The starting design is a 65-residue, three-helix minibinder that lies against a pyridoxamine 5'-phosphate oxidase family protein from Actinoalloteichus. All the structures and binding effects described here are computed, and none has been measured.

Target: METDIPADDAADLVSWEEGGGPPSRTEPLFGPSDASPFDAQAPLTPWSEAERRLAAASTVWLVTTRPDGRPHAVPVFAVWVDGALFVTLRPGSRKGRNLAVNPQVSVIVSSDELELVLEGRAERVREVRGLRRVGDALAGRFGWRLAVADDGVVTDPDLPGEPEYGIYGVVPRVSFGFAEVSATRWSW

Starting design: MSKEERKAAKEMFLLAKKSLFNTPKEEAEKVKKFIEEKIKKNKDLSEKIKEKLLKMAELIEKVDF

Computed backbone of the complex, before any changes:
């Protein structure tokens, strides 16, 4: 009798994606009693606009925390897949070592119309199907072809030594958007 | 710029940027030399683009990640 391996194509990214999806609250960053340069009557930035900016970004600023508490900020390549942001980095890099100890991150995306900050956790994707889904997005978006082994090891065969890479999903807890006339908070 | 040069430049800038952002200090010299060789051997790149890419490759050894 053949051994059945459950196939759940829709569940690969969902099984590690805790707190994903759209925010539960969208509210002004400043209350009506606060002194503010922003127009209290202006419409808030919808999360769909933030999503468009995240999907359009090639790189984002990733802020991690060193073991001694000093911040570390560098650009990383990012892709938007299934309503979530994924970044790729070497686990042995400073940011990879920082994340192994403290998963808390800030992600910063700037554009002319919106300054965007995500605060939350970066969680390493371990599921092979999820790794391949994000890998396909990286290949389609940037031509960056990572090799994903059946055991979940991810390598870059285009570099000497075929170094290991990690794919990390950003799980937001709170985010901020600053537009010309409004400042918006999104919460999960 | 030609279609061939645009494609080659995109590929080489990706290689340089991912290496700049991710290469640990102890691997930097090897990765830099690898990238410099690929830039110099590329037949589709103009000298102007090669110069930009070589300047990016220099930074691989200068940053402390």
């Amino acid at each position: 009798m053949e051994t059945d391996i459950p196939a759940d194509d829709a569940a690969d990214l969902v099984s590690w994606e805790e707190g994903g999806g759209p925010p539960s609250r969208t509210e002004p960053l400043f209350g009506p009693s606060d002194a503010s340069p922003f127009d209290a009557q202006a419409p808030l930035t919808p999360w769909s606009e933030a999503e468009r900016r995240l999907a359009a970004a090639s790189t984002v600023w990733l802020v991690t925390t060193r073991p001694d508490g000093r911040p570390h900020a560098v650009p990383v390549f990012a892709v938007w897949v299934d309503g979530a942001l994924f970044v790729t980095l070497r686990p042995g890099s400073r940011k990879g070592r920082n994340l192994a100890v403290n998963p808390q991150v800030s992600v910063i995306v700037s554009s002319d119309e919106l300054e965007l900050v995500l605060e939350g956790r970066a969680e390493r994707v371990r599921e092979v199907r999820g790794l391949r889904r994000v890998g396909d997005a990286l290949a389609g978006r940037f031509g960056w072809r990572l090799a994903v082994a059946d055991d979940g090891v991810v390598t870059d065969p285009d570099l000497p030594g075929e170094p290991e890479y990690g794919i990390y999903g950003v799980v937001p807890r709170v985010s901020f958007g600053f537009a010309e006339v409004s400042a918006t908070r999104w919460s999960w | 710029m030609s279609k061939e040069e645009r494609k080659a430049a995109k590929e080489m800038f990706l290689l340089a940027k991912k290496s700049l952002f991710n290469t640990p200090k102890e691997e930097a010299e090897k990765v830099k030399k690898f990238i410099e060789e690929k830039i110099k051997k590329n037949k589709d790149l103009s000298e102007k683009i090669k110069e930009k890419l070589l300047k990016m490759a220099e930074l691989i050894e200068k940053v402390d990640f």

The binder's first helix makes most of the contacts. Its L14 rests on the target's aromatic F77, F142 and W144, its K18 pairs with the target's D156, and its F21 and N22 hydrogen-bond to the target's K95. The following loop and second helix reach the target's R90 and the loop around P160, while the binder's last residue, F65, touches the target's V74. Below, substitutions are always in the binder, and the partners they contact belong to the target.

## Candidate 1: T23A + K30E + K52E

K30, on the second helix, lies against P160, while T23 and K52 have no lasting partners. Together, the substitutions are expected to enhance affinity greatly, and this candidate becomes the current lead.

A23 grazes R90, and neither glutamate engages the target. Elsewhere in the binder, F21 leaves F77, S19 meets L159, and K18 adds a salt bridge to D158 and a backbone hydrogen bond to Y165. The first helix may be better seated, though no single substitution can be credited.

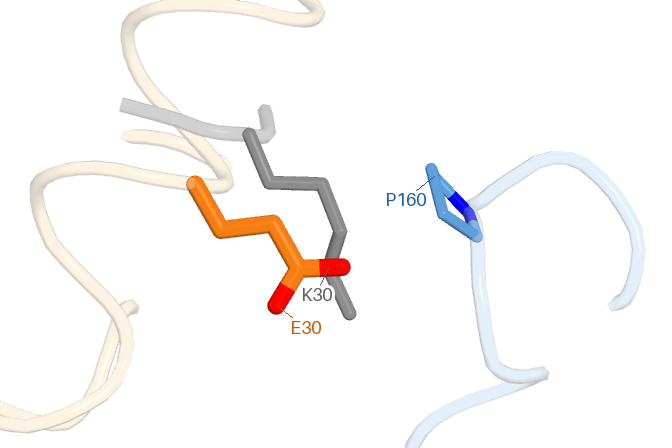
K30E beside the target's P160, with the old side chain in gray, the new one in orange and target residues in blue. Only one of the repeated predictions is pictured each time, with dashes for its possible hydrogen bonds; a bond that most other predictions lack is treated as absent in the text.

## Candidate 2: A16V + F21M

Both positions are on the first helix. A16 has no target partner, while F21 rests on P75 and hydrogen-bonds through its backbone to K95. The pair is predicted to destabilize the complex severely, so the lead stands.

M21 keeps both interactions and adds V76 and F77, while the binder's N22 slips off L89. These contacts hardly explain the loss. Valine, a poor helix former, could be responsible.

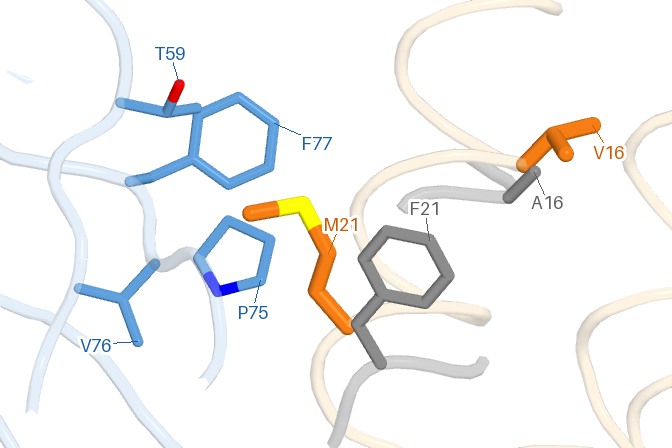
F21M and A16V with the target's T59, P75, V76 and F77.

## Candidate 3: K18Q + F21Y + F34L

K18 lies along W144 and pairs with D156 and D158, F21 covers P75, and F34 sits on P160. Changing all three is expected to hurt badly, and the candidate is dropped.

No reliable binding arrangement emerges. Glutamine cannot form lysine's salt bridges, a plausible cause, although the added hydroxyl at 21 or the smaller side chain at 34 may contribute.

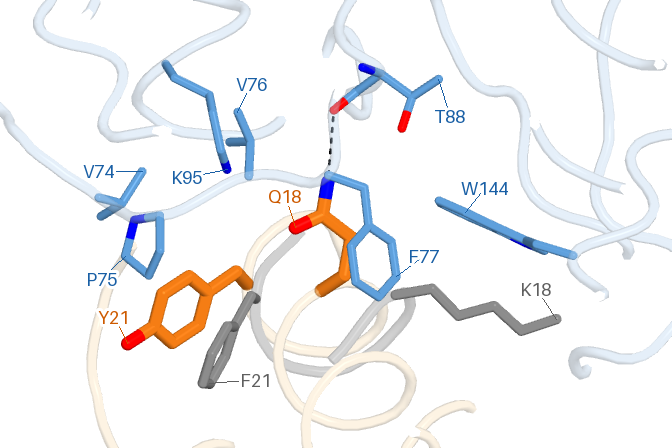
K18Q and F21Y amid target residues including P75, F77, K95 and W144.

## Candidate 4: L14Y + P24K + D64S

L14 nestles among F77, F142, G143 and W144. P24, in the loop after the first helix, touches R90 and G92, and the tail residue D64 forms a salt bridge with R94 and a backbone hydrogen bond to H72. The prediction is a steep drop in affinity, leaving the lead unchanged.

The binder's placement becomes uncertain. Tyrosine may crowd the aromatic patch, lysine brings positive charge near R90, and serine gives up a charge pair.

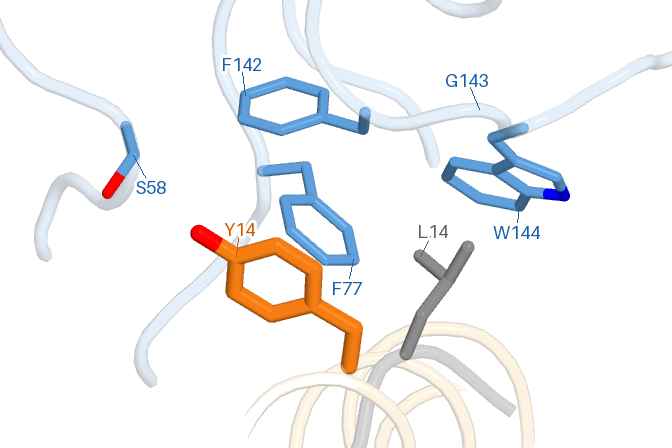
L14Y with the target's S58, F77, F142, G143 and W144.

## Candidate 5: P24E + E27W + D64Y

P24 and E27 both contact R90, the latter through a salt bridge, and D64 pairs with R94. This combination is predicted to destabilize the complex greatly and is set aside.

There is no dependable structure to inspect. Aromatic rings replace the acidic partners of both arginines, and a new glutamate at 24 apparently cannot compensate.

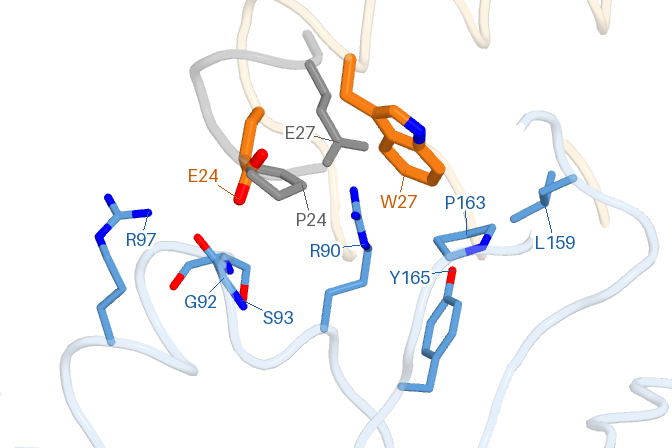
P24E and E27W near target residues including R90, G92, S93 and R97.

## Candidate 6: N22L + F34K

N22 fits against L89, R90 and Y165 and hydrogen-bonds to K95, while F34 covers P160. Affinity is expected to fall sharply, so neither substitution is kept.

The binder finds no convincing position. Leucine is close to asparagine in size but its side chain cannot hydrogen-bond, and lysine offers no flat face for a proline ring. Either could matter.

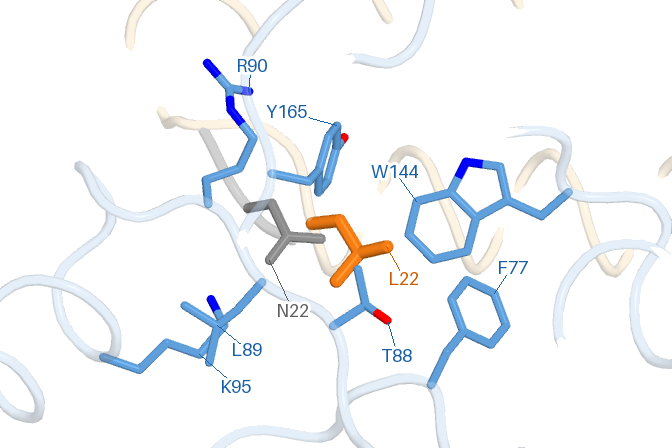
N22L surrounded by target residues including L89, R90, K95 and Y165.

## Candidate 7: F21M + I35V + I60L

F21 sits on P75, whereas I35 and I60, on the second and third helices, make no steady target contact. These substitutions are predicted to stabilize the complex, and all three enter the current lead.

M21 preserves the P75 contact and the backbone bond to K95, so the contacts do not explain the gain. Methionine is evidently acceptable here, which suggests that A16V hurt candidate 2, unless the accompanying substitutions now offset a cost.

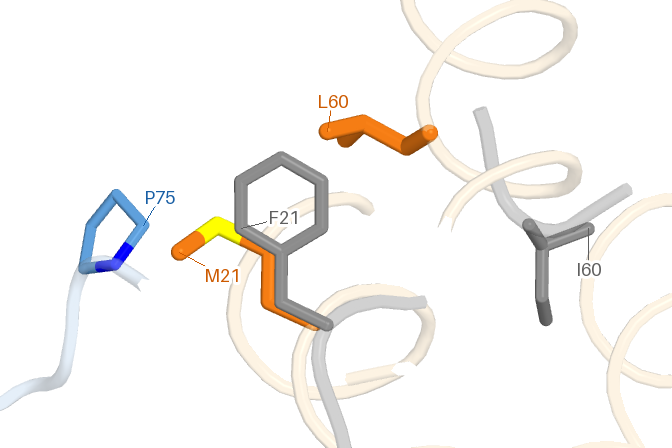
F21M and I60L, with the target's P75.

## Candidate 8: L14F + F65W

L14 occupies the aromatic patch. F65 rests on V74, and its backbone hydrogen-bonds to K95. Enlarging both is expected to reduce affinity, and the lead holds.

F14 still meets the aromatic residues but loses G143, while W65 keeps its predecessor's contacts and adds P75. Leucine may simply fit the patch more closely, though the tryptophan could also be costly.

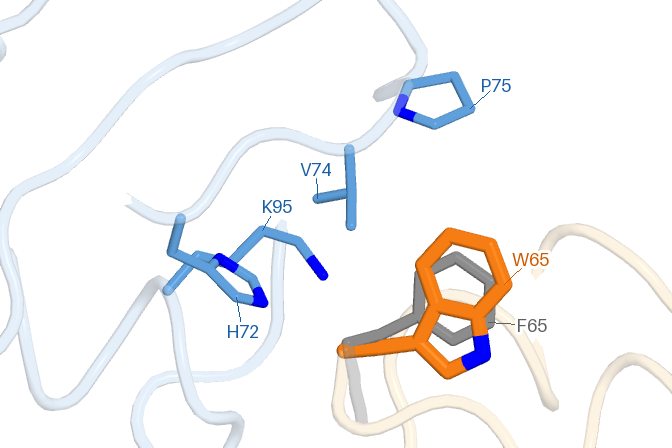
F65W with the target's H72, V74, P75 and K95.

## Candidate 9: M21Y + P24D + K55E

M21 touches P75, P24 lies against R90 and G92, and K55, on the third helix, has no target partner. A large destabilization of the complex is predicted, and the substitutions are discarded.

The modelled binder has no settled position. An acid near R90 looks attractive, but proline's rigidity may be worth more. Tyrosine at 21, also present in candidate 3, is another suspect.

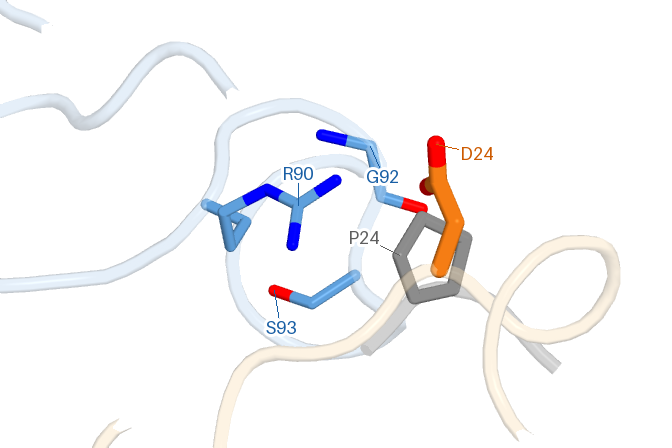
P24D next to the target's R90, G92 and S93.

## Candidate 10: P24L + E27Q + D64E

P24 and E27 again supply contacts to R90, and D64 pairs with R94. The set is expected to hurt considerably and goes no further.

Although E64 keeps its charge and Q27 roughly keeps its shape, no trustworthy complex forms in the prediction. The missing proline or the neutralized partner of R90 may be the reason.

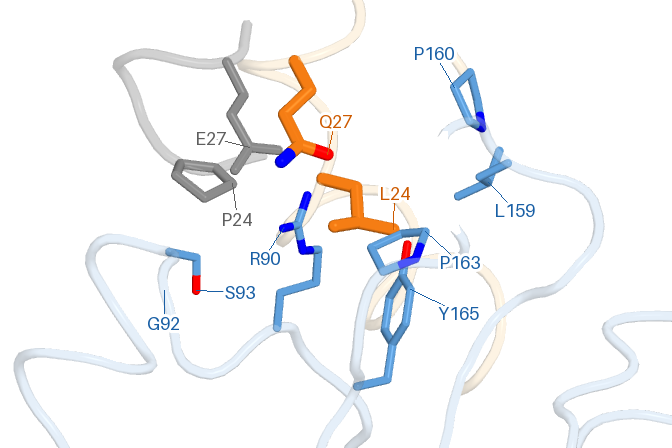
P24L and E27Q overlaid on the earlier design's pose, near target residues including R90, G92 and S93.

## Candidate 11: M12L + F13E

M12 and F13 sit on the first helix without steadily touching the target. Replacing them is expected to help, and both substitutions join the current lead.

The new residues also stay clear of the interface, so any benefit is probably indirect. Both suit a helix, and glutamate may be more comfortable than phenylalanine facing solvent.

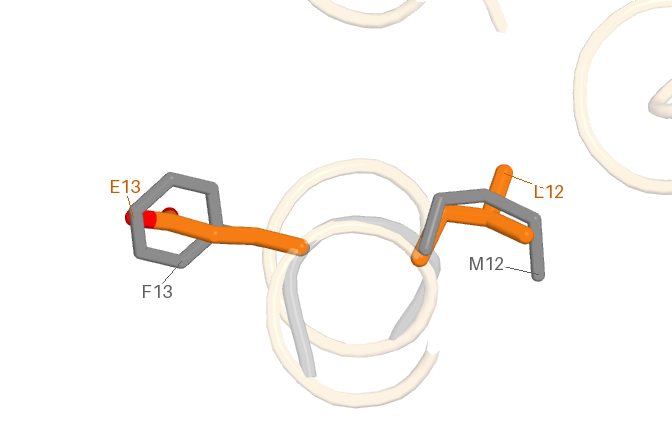
M12L and F13E, with no target residue close enough to show.

## Candidate 12: L15I + F34W + F65Q

L15 brushes L159, F34 rests on P160, and F65 holds the tail against V74 and K95. The computed effect is a large reduction in affinity, so the lead remains.

I15 behaves like leucine, and W34 adds L159. Q65, however, loses V74 and the bonds to K95, only skimming R66, H72 and R94. The binder's V63 takes over on V74, and its D64 lets go of H72. This displaced tail is the likeliest explanation.

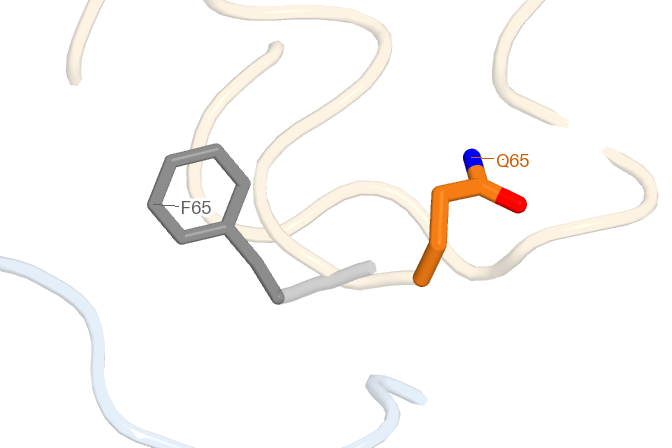
F65Q with the old binder overlaid on the new pose and no target residue close enough to show.

## Candidate 13: K40E + N42D + K48E

These positions run from the second helix through a loop to the third, and none has a target partner. Predicted affinity is essentially unchanged, and the lead is retained.

The new acids make no target contacts either, though the binder's F65 picks up P75. Charge in this region seems to matter little.

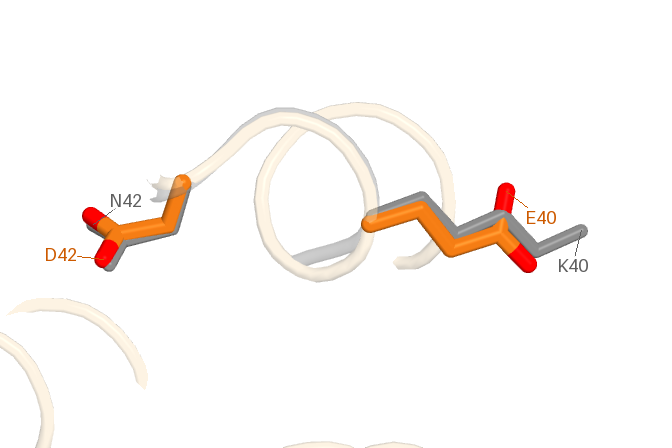
K40E and N42D, with no target residue near enough to be drawn.

## Candidate 14: L14W + P24G + F65Y

L14 sits in the aromatic patch, P24 on R90 and G92, and F65 on V74. This trio is predicted to destabilize the complex markedly and is not adopted.

Y65 keeps the tail's contacts, but W14 loses G143 and G24 only brushes G92 and S93. The binder's N22 also loses L89 and its hydrogen bond to K95. A looser loop, a bulkier residue at 14, or both may be shifting the helix.

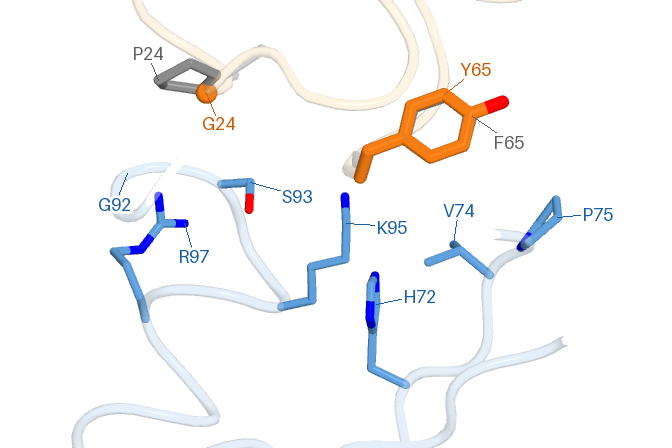
F65Y and P24G with target residues including V74, G92, S93 and K95.

## Candidate 15: K18R + M21E

K18 bridges D156 and D158 beside W144, and M21 covers P75. The two substitutions are expected to reduce affinity, and the lead stays as it is.

R18 reproduces lysine's contacts, but E21 leaves P75. Elsewhere in the binder, L14 loses W144 and N22 gains a hydrogen bond to the backbone of R90. Glutamate probably suits the nonpolar proline poorly, although the larger arginine might be what disturbs L14.

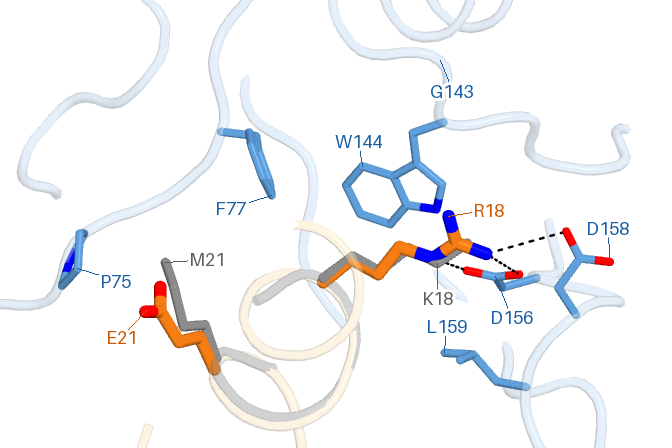
K18R and M21E among target residues including P75, W144, D156 and D158.

## Candidate 16: K18V + P24H + F65W

K18 supplies salt bridges to D156 and D158, P24 meets R90 and G92, and F65 lies on V74. Substituting all three is expected to hurt greatly, and none is kept.

No credible binding mode remains. Since the binder stayed in place with W65 in candidate 8, suspicion falls on the lost lysine or proline.

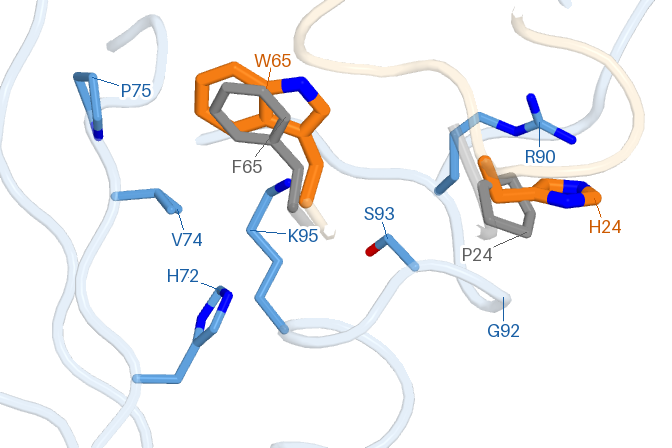
F65W and P24H with target residues including V74, R90, G92 and K95.

## What the predictions favor

The best design is candidate 11, which combines M12L + F13E + F21M + T23A + K30E + I35V + K52E + I60L. It has a well-defined modelled interface and is expected to enhance affinity greatly over the start.

Final design: MSKEERKAAKELELLAKKSLMNAPKEEAEEVKKFVEEKIKKNKDLSEKIKEELLKMAELLEKVDF

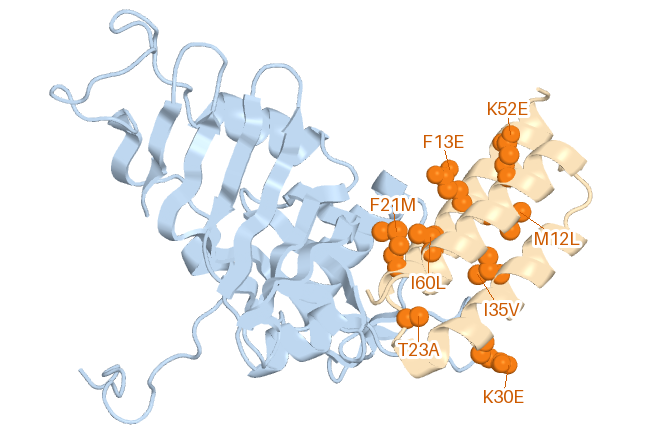
The whole final complex, with the target in pale blue, the binder in pale orange and side chains that differ from the start as orange spheres.

On the binder's first helix, the predictions favor leucine at 14 for the target's aromatic patch and lysine at 18 for its D156 and D158. They also favor nonpolar methionine or phenylalanine at 21 over P75, and asparagine at 22 for hydrogen bonding to K95.

Further along the binder, they favor proline at 24, acids at 27 and 64 for the target's R90 and R94, and phenylalanines at 34 and 65 on its P160 and V74. Substitutions always came in groups, so each preference is an inference.

The changes to avoid are larger rings at 14, an uncharged residue at 18, tyrosine or glutamate at 21, glutamine at 65, and any replacement of P24, which always accompanied a large predicted loss. The predicted gains came mostly with substitutions at the edge of the interface or outside it, which left its central contacts intact.